# Side-chain swaps in a minibinder against a DUF1761 protein

The target was a DUF1761-domain-containing protein from Mortierellaceae.

Target sequence: MLHVPYVAGGSVLIGALYNQMSGAFVYGPMFGQVWLEAMNKDKGGDAWMDKNGKDNMPVLMVKEFFLGLGRAWVTGLLLNLTQARTMSQAAQLGAFLYFGVQVPTIISEAMWEKRPYDLQKFKLLSTFSSSVLLSCIMHWWGTA

Starting binder sequence: GKKLRIALRVALIFSRIMLRMSRRKLKKYKKNPKGKSEKEYVEYLEFMIKLLEKVIRILEKALA

Here is the predicted structure of the unmutated complex.
């Protein structure tokens, strides 16, 4: 049986809210237009933007929030399992996740799915925030 | 507690910055959006501004 320690629910909530805010900032007022152009490059045009009634922004934001809860919960588990006691140790954990999992996944997508780097660079930015900064913020709040 | 109040203040400041940036971007693109990309961005920004105004009101009330 895999050991699954307690993670403070408040830290998971703070982490998920942080993920939502940072994602909205990066893909919104900061880089939203540039990201849309990068998506057009990846899809070979703008037909992907056509709506069919299934995709509306409030629903997508709710779904993304629940995905963020999962990411925050795993980060909190790892902070507790590795016994991170300092901000430096929290940052190291975030960096392990970023360079060990997120970066290889994003680069592999670029290589095998022929994704343009104009698009993938936003994934690198976003997952740095949701790995390194997320770990630090959750450590500050308290995960135990 | 103290950490909650700090988190609320940071969220409020960040939300105000996002709102200001979103309004600036909306002003830039709304008059003459070029193609589907800029039209979609304008719609997104309008939604985001309405959401941020509500979030800021909630945060201001929570900090009062």

All structures and binding effects described here were computed, and they would need confirming by experiment.

## Round 1: F14A and M18F

When F14A and M18F were introduced into the binder's first helix, the predicted complex was about as tight as before. Ala14 still touched target Met21 but lost target Phe25. Phe18 kept the methionine's contacts with target Ala24 and Phe25 and added Met21 and Pro29, so the new ring may have compensated for the old. The starting sequence remained the working design.

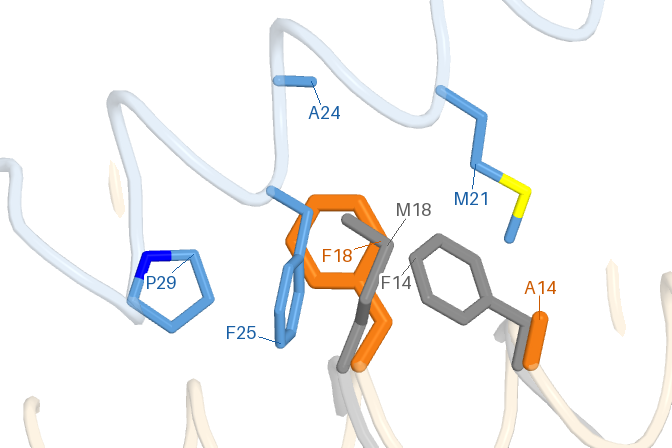
M18F and F14A beside target Met21, Ala24, Phe25 and Pro29, with old side chains gray, new ones orange and target residues blue. Dashes in these pictures mark polar contacts in a single prediction; only those that persist from model to model count as bonds in the text.

## Round 2: K3F and E40A

Swapping in K3F and E40A left a far weaker predicted binder. In the first helix, Phe3 still lay against target Trp140 and Trp141 but could not make the lysine's hydrogen bond to the Trp140 backbone. In the second, Ala40 hardly reached target Met49, and binder Lys36 lost its salt bridge to target Asp46. Either swap could have been responsible.

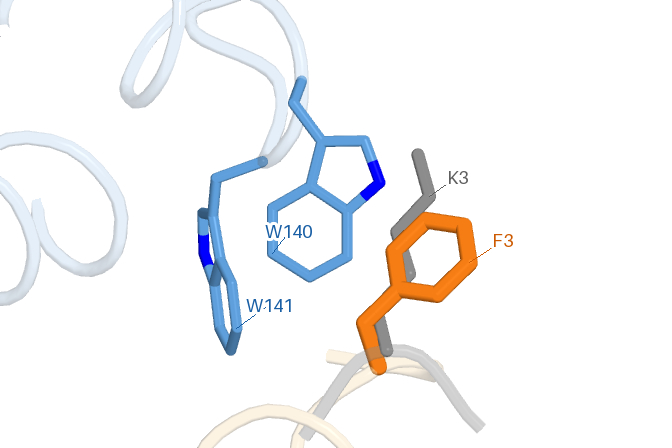
K3F beside target Trp140 and Trp141.

## Round 3: K25N, S37V and Y41F

For the K25N, S37V and Y41F variant, binding probably persisted almost unchanged. Asn25 hydrogen-bonded to the backbone of target Pro29. Val37 traded a hydrogen bond to target Asn40 for packing against Leu36, Glu37 and Met49. Phe41, lacking a hydroxyl, lost the bond to the target's Gly28 backbone but stayed against Gly32 and Gln33. Gains and losses may have balanced, and none of the swaps was kept.

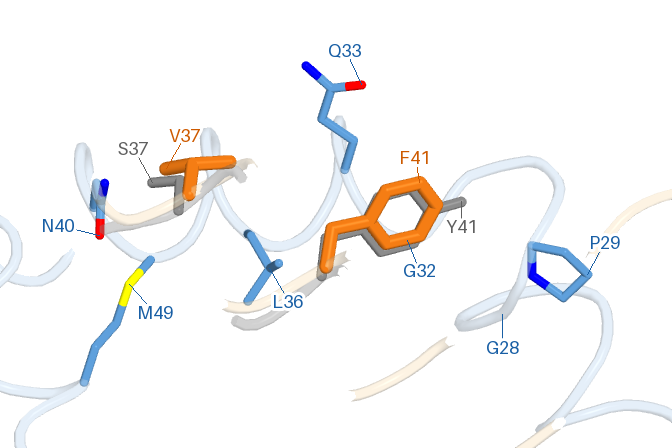
Y41F and S37V among target Gly28, Gly32, Gln33, Leu36, Asn40 and Met49.

## Round 4: F14Q, K25R and E40R

F14Q, K25R and E40R together weakened predicted binding. Polar Gln14 lost the ring's contact with target Phe25, while Arg40 left target Met49 for a salt bridge with Asp55. Arg25 added a hydrogen bond to the target's Pro29 backbone. The new polar links apparently did not repay the lost packing.

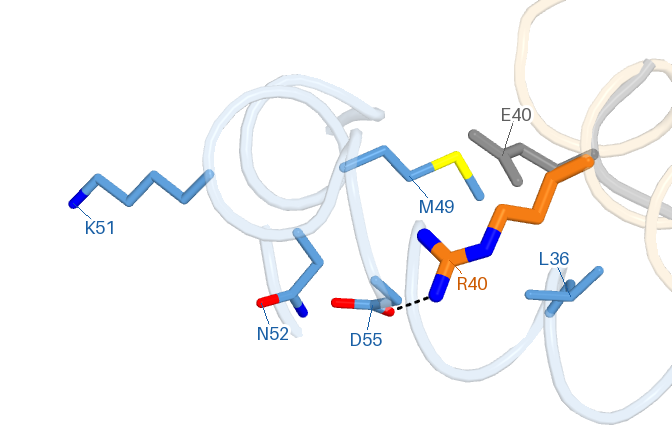
E40R with target Met49, Lys51 and Asp55.

## Round 5: Y41L and F47L

The combined Y41L and F47L change was roughly neutral for predicted binding. Leu41 held target Gly32 and Gln33 but gave up Gly28 and Leu36, and Leu47 preserved the phenylalanine's contacts with target Met57, Pro58 and Met61. A sizeable aliphatic side chain thus seemed an adequate substitute for either ring. The working design stayed the same.

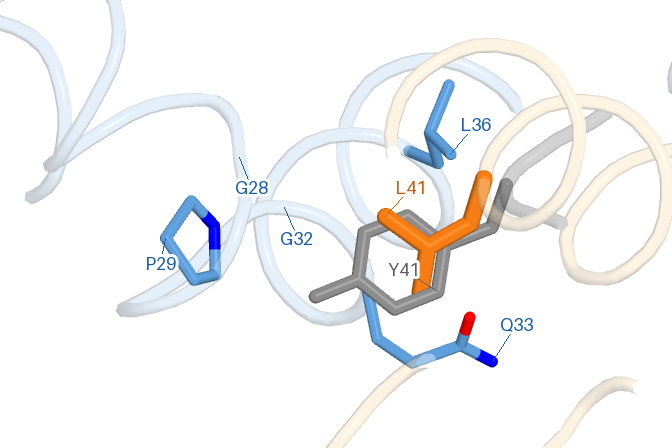
Y41L near target Gly28, Gly32, Gln33 and Leu36.

## Round 6: S15P, M21I and Y41N

When S15P, M21I and Y41N were introduced, the predicted complex was far weaker, and the binder could not be placed reliably. Previously, binder Ser15 had grazed target Met21, binder Met21 had met target Phe25 and Pro29, and binder Tyr41 had covered the target from Gly28 to Leu36. Proline may have disrupted the first helix, and asparagine offered little nonpolar surface, but no contacts were available to test either explanation.

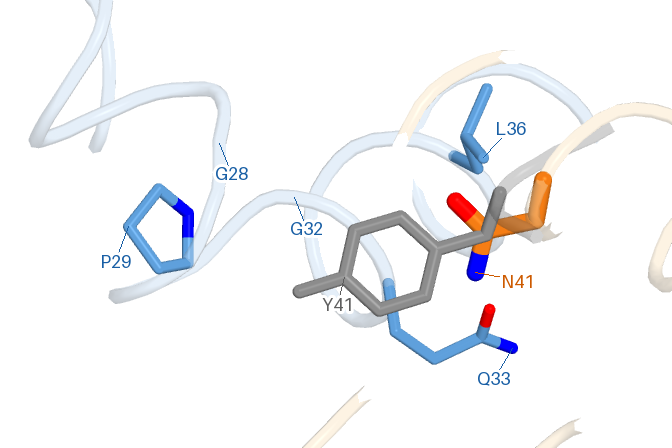
Y41N laid onto the earlier design's pose, near target Gly28, Gly32, Gln33 and Leu36.

## Round 7: K36S and L51Y

Swapping in K36S and L51Y left a weaker predicted binder. Ser36 hydrogen-bonded to target Asp46 but lost the lysine's salt bridges to Asp46 and Asp50 and its contact with Met49. Tyr51 touched target Met61, as leucine had. Removing a positive charge from this acidic patch was the more visible cost, though the swaps were not separated.

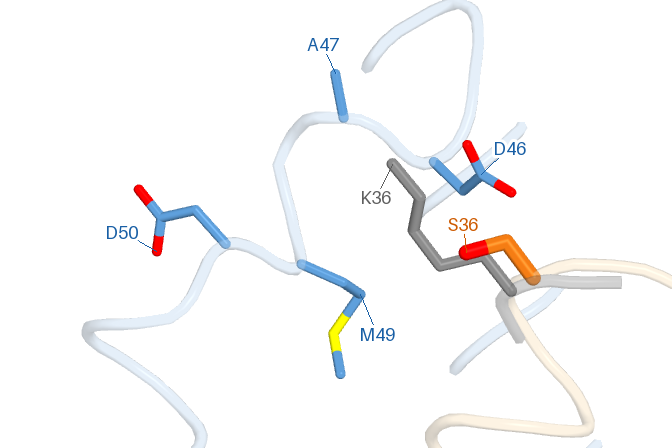
K36S beside target Asp46, Met49 and Asp50.

## Round 8: K3Q, A7L and S22L

For the K3Q, A7L and S22L variant, binding probably deteriorated. Gln3 retained the hydrogen bond to the target's Trp140 backbone and the packing against Trp140 and Trp141. Leu7 reached target Ile14 and both tryptophans, and Leu22 rested on target Pro29, where the smaller originals had made only glancing contact. These added contacts did not explain the decline.

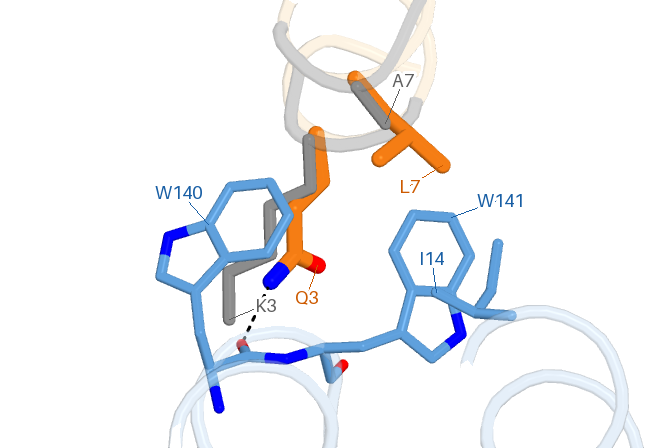
K3Q and A7L with target Ile14, Trp140 and Trp141.

## Round 9: K3M, E38F and F47V

K3M, E38F and F47V greatly weakened predicted binding. Met3 stayed against the target's tryptophans but lost the hydrogen bond to Trp140. Val47, probably too short, no longer held target Met57, Pro58 or Met61, and binder Leu51 also lost Met61. Phe38 gained packing with target Gln33, Leu36 and Glu37, evidently without offsetting the losses.

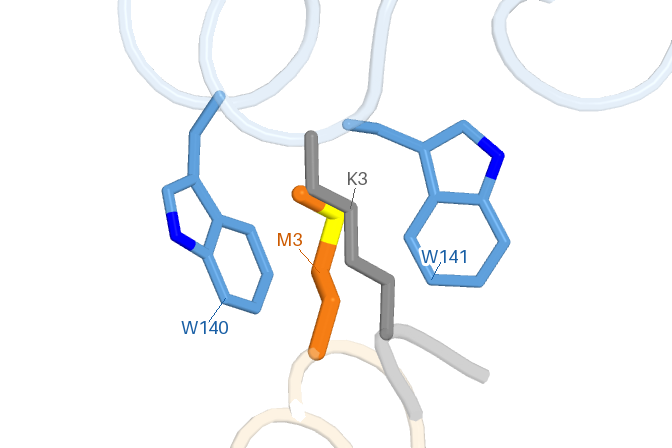
K3M beside target Trp140 and Trp141.

## Round 10: S22V and E40Q

The S22V and E40Q change hurt predicted binding. Val22 made fuller contact with target Pro29, and Gln40 touched target Met49 as glutamate had. Elsewhere, binder Lys3 lost target Trp141, and binder Lys36 lost its salt bridge to target Asp46. That bridge had also vanished in the E40A variant, hinting that binder Glu40 helped position the lysine.

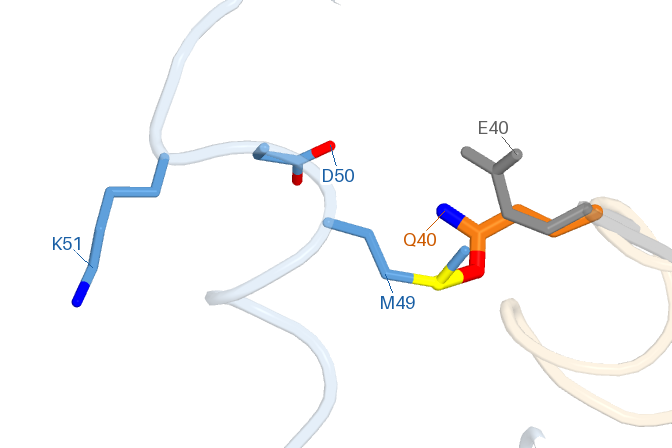
E40Q near target Met49, Asp50 and Lys51.

## Round 11: S37V and Y44H

When S37V and Y44H were introduced, the predicted complex was tighter. Val37 again exchanged the hydrogen bond to target Asn40 for packing against Leu36, Glu37 and Met49. His44 kept target Met57 and moved from Gly28 to Leu36, which binder Glu40 now also touched. Closer packing around target Leu36 plausibly helped, although S37V had appeared in a neutral variant in round 3 and could not be credited alone. Both swaps entered the working design.

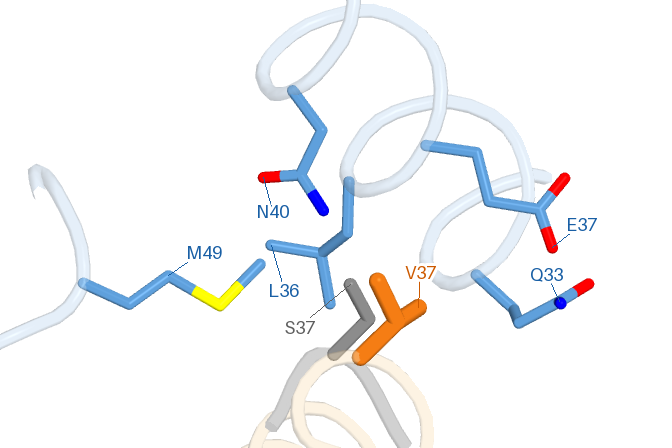
S37V among target Gln33, Leu36, Glu37, Asn40 and Met49.

## Round 12: Y41S, H44F and M48Y

Swapping Y41S, H44F and M48Y into the new working design left a weaker predicted binder. Ser41 lost the hydrogen bond to target Gly28 and only brushed Gln33 and Leu36. Phe44 left target Leu36 and Met57 for Gly28, and Tyr48 shifted from target Ala24 to Pro29. Uncovering Leu36 may have outweighed the extra contact around Pro29.

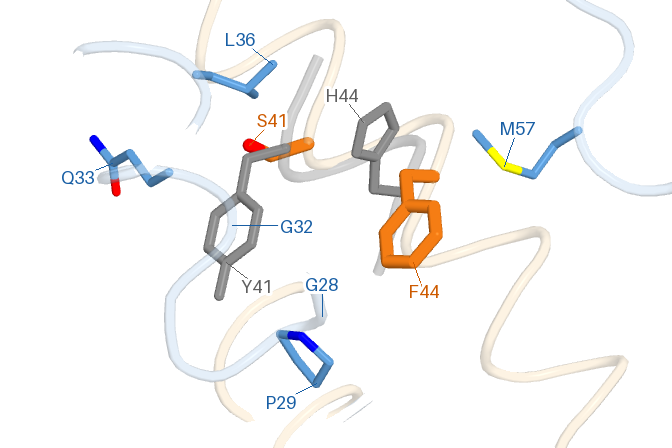
Y41S and H44F with target Gly28, Gln33, Leu36 and Met57.

## Round 13: K25L and Y29E

For the K25L and Y29E variant, binding probably deteriorated. In the working design, binder Lys25 hydrogen-bonded to the backbone of target Pro29, whereas Leu25 could only lean against it. Glu29, like the tyrosine, scarcely touched target Gln33. Binder Tyr41 also lost its hold on target Gly28 and Leu36, so part of the cost may have been indirect.

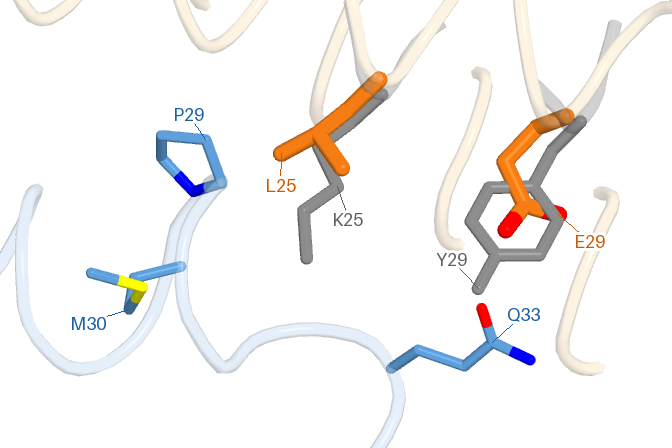
K25L and Y29E near target Pro29, Met30 and Gln33.

## Round 14: E40K, F47K and L51I

E40K, F47K and L51I weakened predicted binding. Lys40 kept target Leu36, added Met49 and formed a salt bridge with Asp55, while Ile51 preserved the contact with target Met61. Lys47 retained only Met57 of the target's Met57, Pro58 and Met61 patch, a nonpolar surface probably ill suited to a charge. As in round 4, a bridge to Asp55 did not rescue the variant.

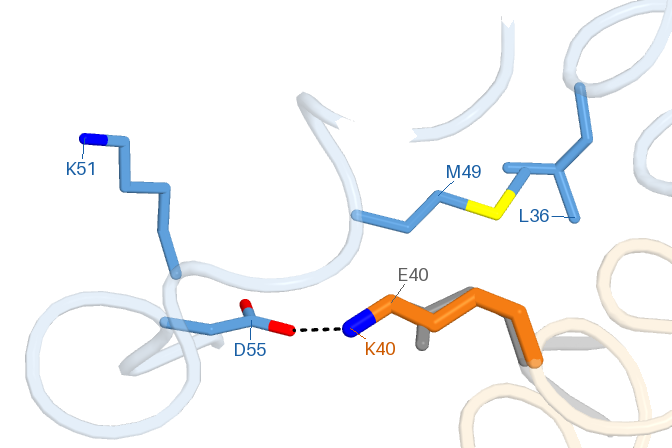
E40K with target Leu36, Met49, Lys51 and Asp55.

## Round 15: F14E and L51Y

The F14E and L51Y change badly hurt predicted binding. Glu14 all but lost target Met21 and Phe25, whereas Tyr51 still met target Met61. Replacing a ring with a carboxylate beside nonpolar residues was the likelier cause, but L51Y had also been in the weaker variant of round 7 and may have contributed.

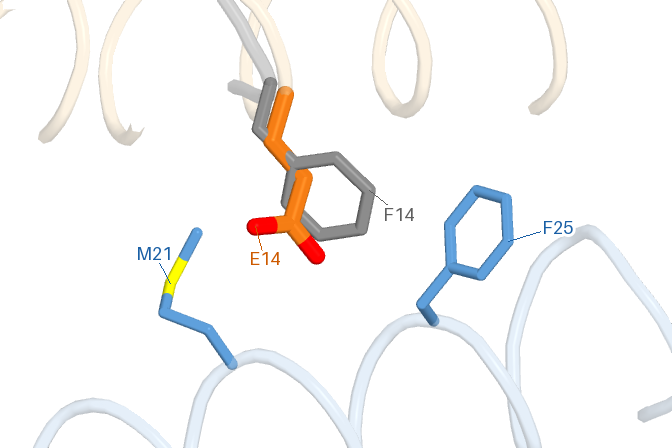
F14E beside target Met21 and Phe25.

## Round 16: A7H, K25R and Y41G

When A7H, K25R and Y41G were introduced, the predicted complex was far weaker, with no dependable binding position. Beforehand, binder Ala7 had skimmed target Trp141, and binder Lys25 had bonded to the target's Pro29 backbone. Glycine removed the side chain that had covered target Gly32, Gln33 and Leu36 and may also have loosened the second helix, though the cause remained uncertain.

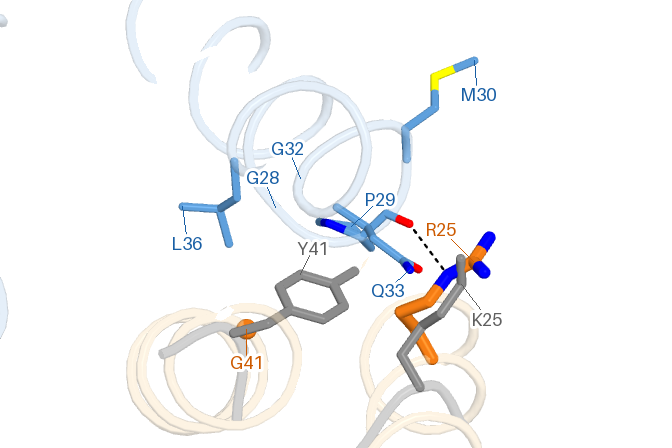
Y41G and K25R near target Gly28, Pro29, Gly32, Gln33 and Leu36.

## Round 17: F14Y and M21Y

Swapping in F14Y and M21Y left a weaker predicted binder. Tyr14 kept target Met21 and Phe25 and added a hydrogen bond to that methionine's backbone. Binder Tyr21 held target Pro29 and Met30 but lost Phe25. Binder Met18 also lost target Ala24, and binder Lys25 its bond to target Pro29, suggesting that the bulkier residues had displaced their neighbors.

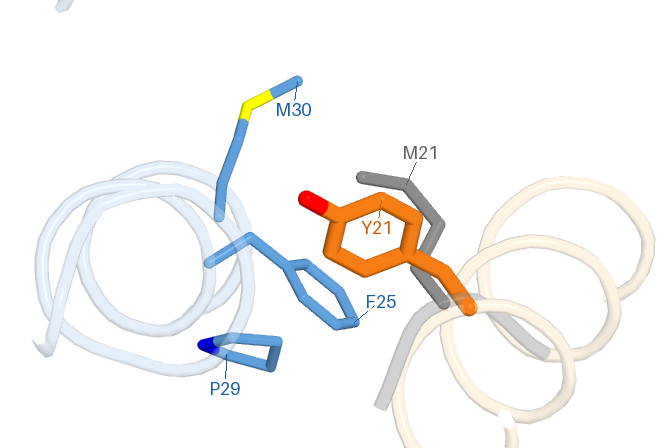
M21Y with target Phe25, Pro29 and Met30.

## Round 18: E38D, Y41F and F47Y

For the E38D, Y41F and F47Y variant, binding probably improved. Asp38 hydrogen-bonded to target Gln33, where the longer glutamate had made no stable contact. Phe41 gave up the bond to target Gly28 but kept Gly32, Gln33 and Leu36, and Tyr47 held target Met57 and Pro58 while losing Met61. Binder Val37 gained target Gln33, and binder Leu45 gained target Pro29. A better fit around Gln33 may have explained the improvement, though no swap was isolated. All three were kept.

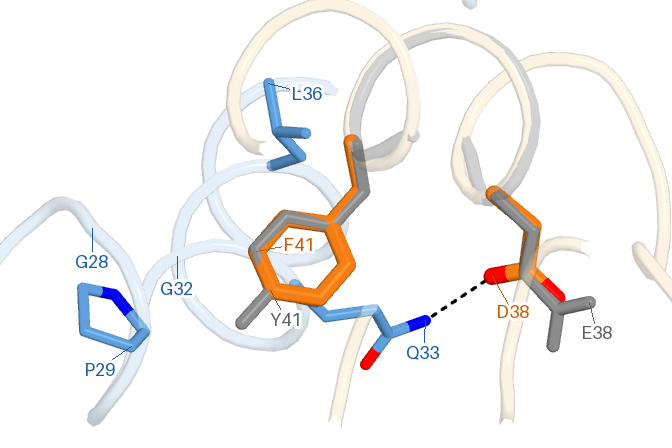
Y41F and E38D near target Gly28, Gly32, Gln33 and Leu36.

## The final design

The best design overall carried S37V, E38D, Y41F, Y44H and F47Y, all in the second helix. It was predicted to bind far better than the starting sequence, with a confidently modelled interface.

Final binder sequence: GKKLRIALRVALIFSRIMLRMSRRKLKKYKKNPKGKVDKEFVEHLEYMIKLLEKVIRILEKALA

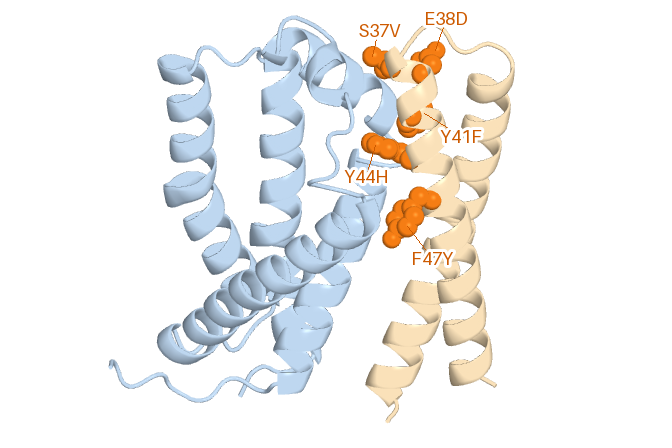
The whole final complex, with the target pale blue, the binder pale orange and side chains that differ from the start as orange spheres.

## What the predictions favored

Because swaps came in groups, these preferences were inferences. On the first helix, the predictions favored Lys3 against target Trp140 and Trp141, with its backbone hydrogen bond intact, although that bond alone did not protect the glutamine variant. The target's Met21 to Met30 stretch suited nonpolar binder residues, namely Phe14, Met18 and Met21, along with a hydrogen-bond donor at position 25. Losing the ring at 14 was tolerated only when one was added at 18.

On the second helix, the predictions favored Lys36 facing target Asp46 and Asp50, and glutamates at 40 and 43, the latter paired with target Lys51. Binder Val37, Phe41 and His44 enclosed target Leu36, while Asp38 bonded to target Gln33. Positions 41 and 47 appeared to need substantial, largely nonpolar side chains, with leucine tolerated at both and the tyrosine hydroxyl at 41 dispensable.

The predictions disfavored variants with glutamine or glutamate at binder position 14, a small or strongly polar residue at 41, valine or lysine at 47, proline within the first helix, or any tested replacement of Lys3, Met21, Lys36, Glu40 or Leu51. New salt bridges to target Asp55 and extra packing against target Pro29 did not by themselves ensure better predicted binding.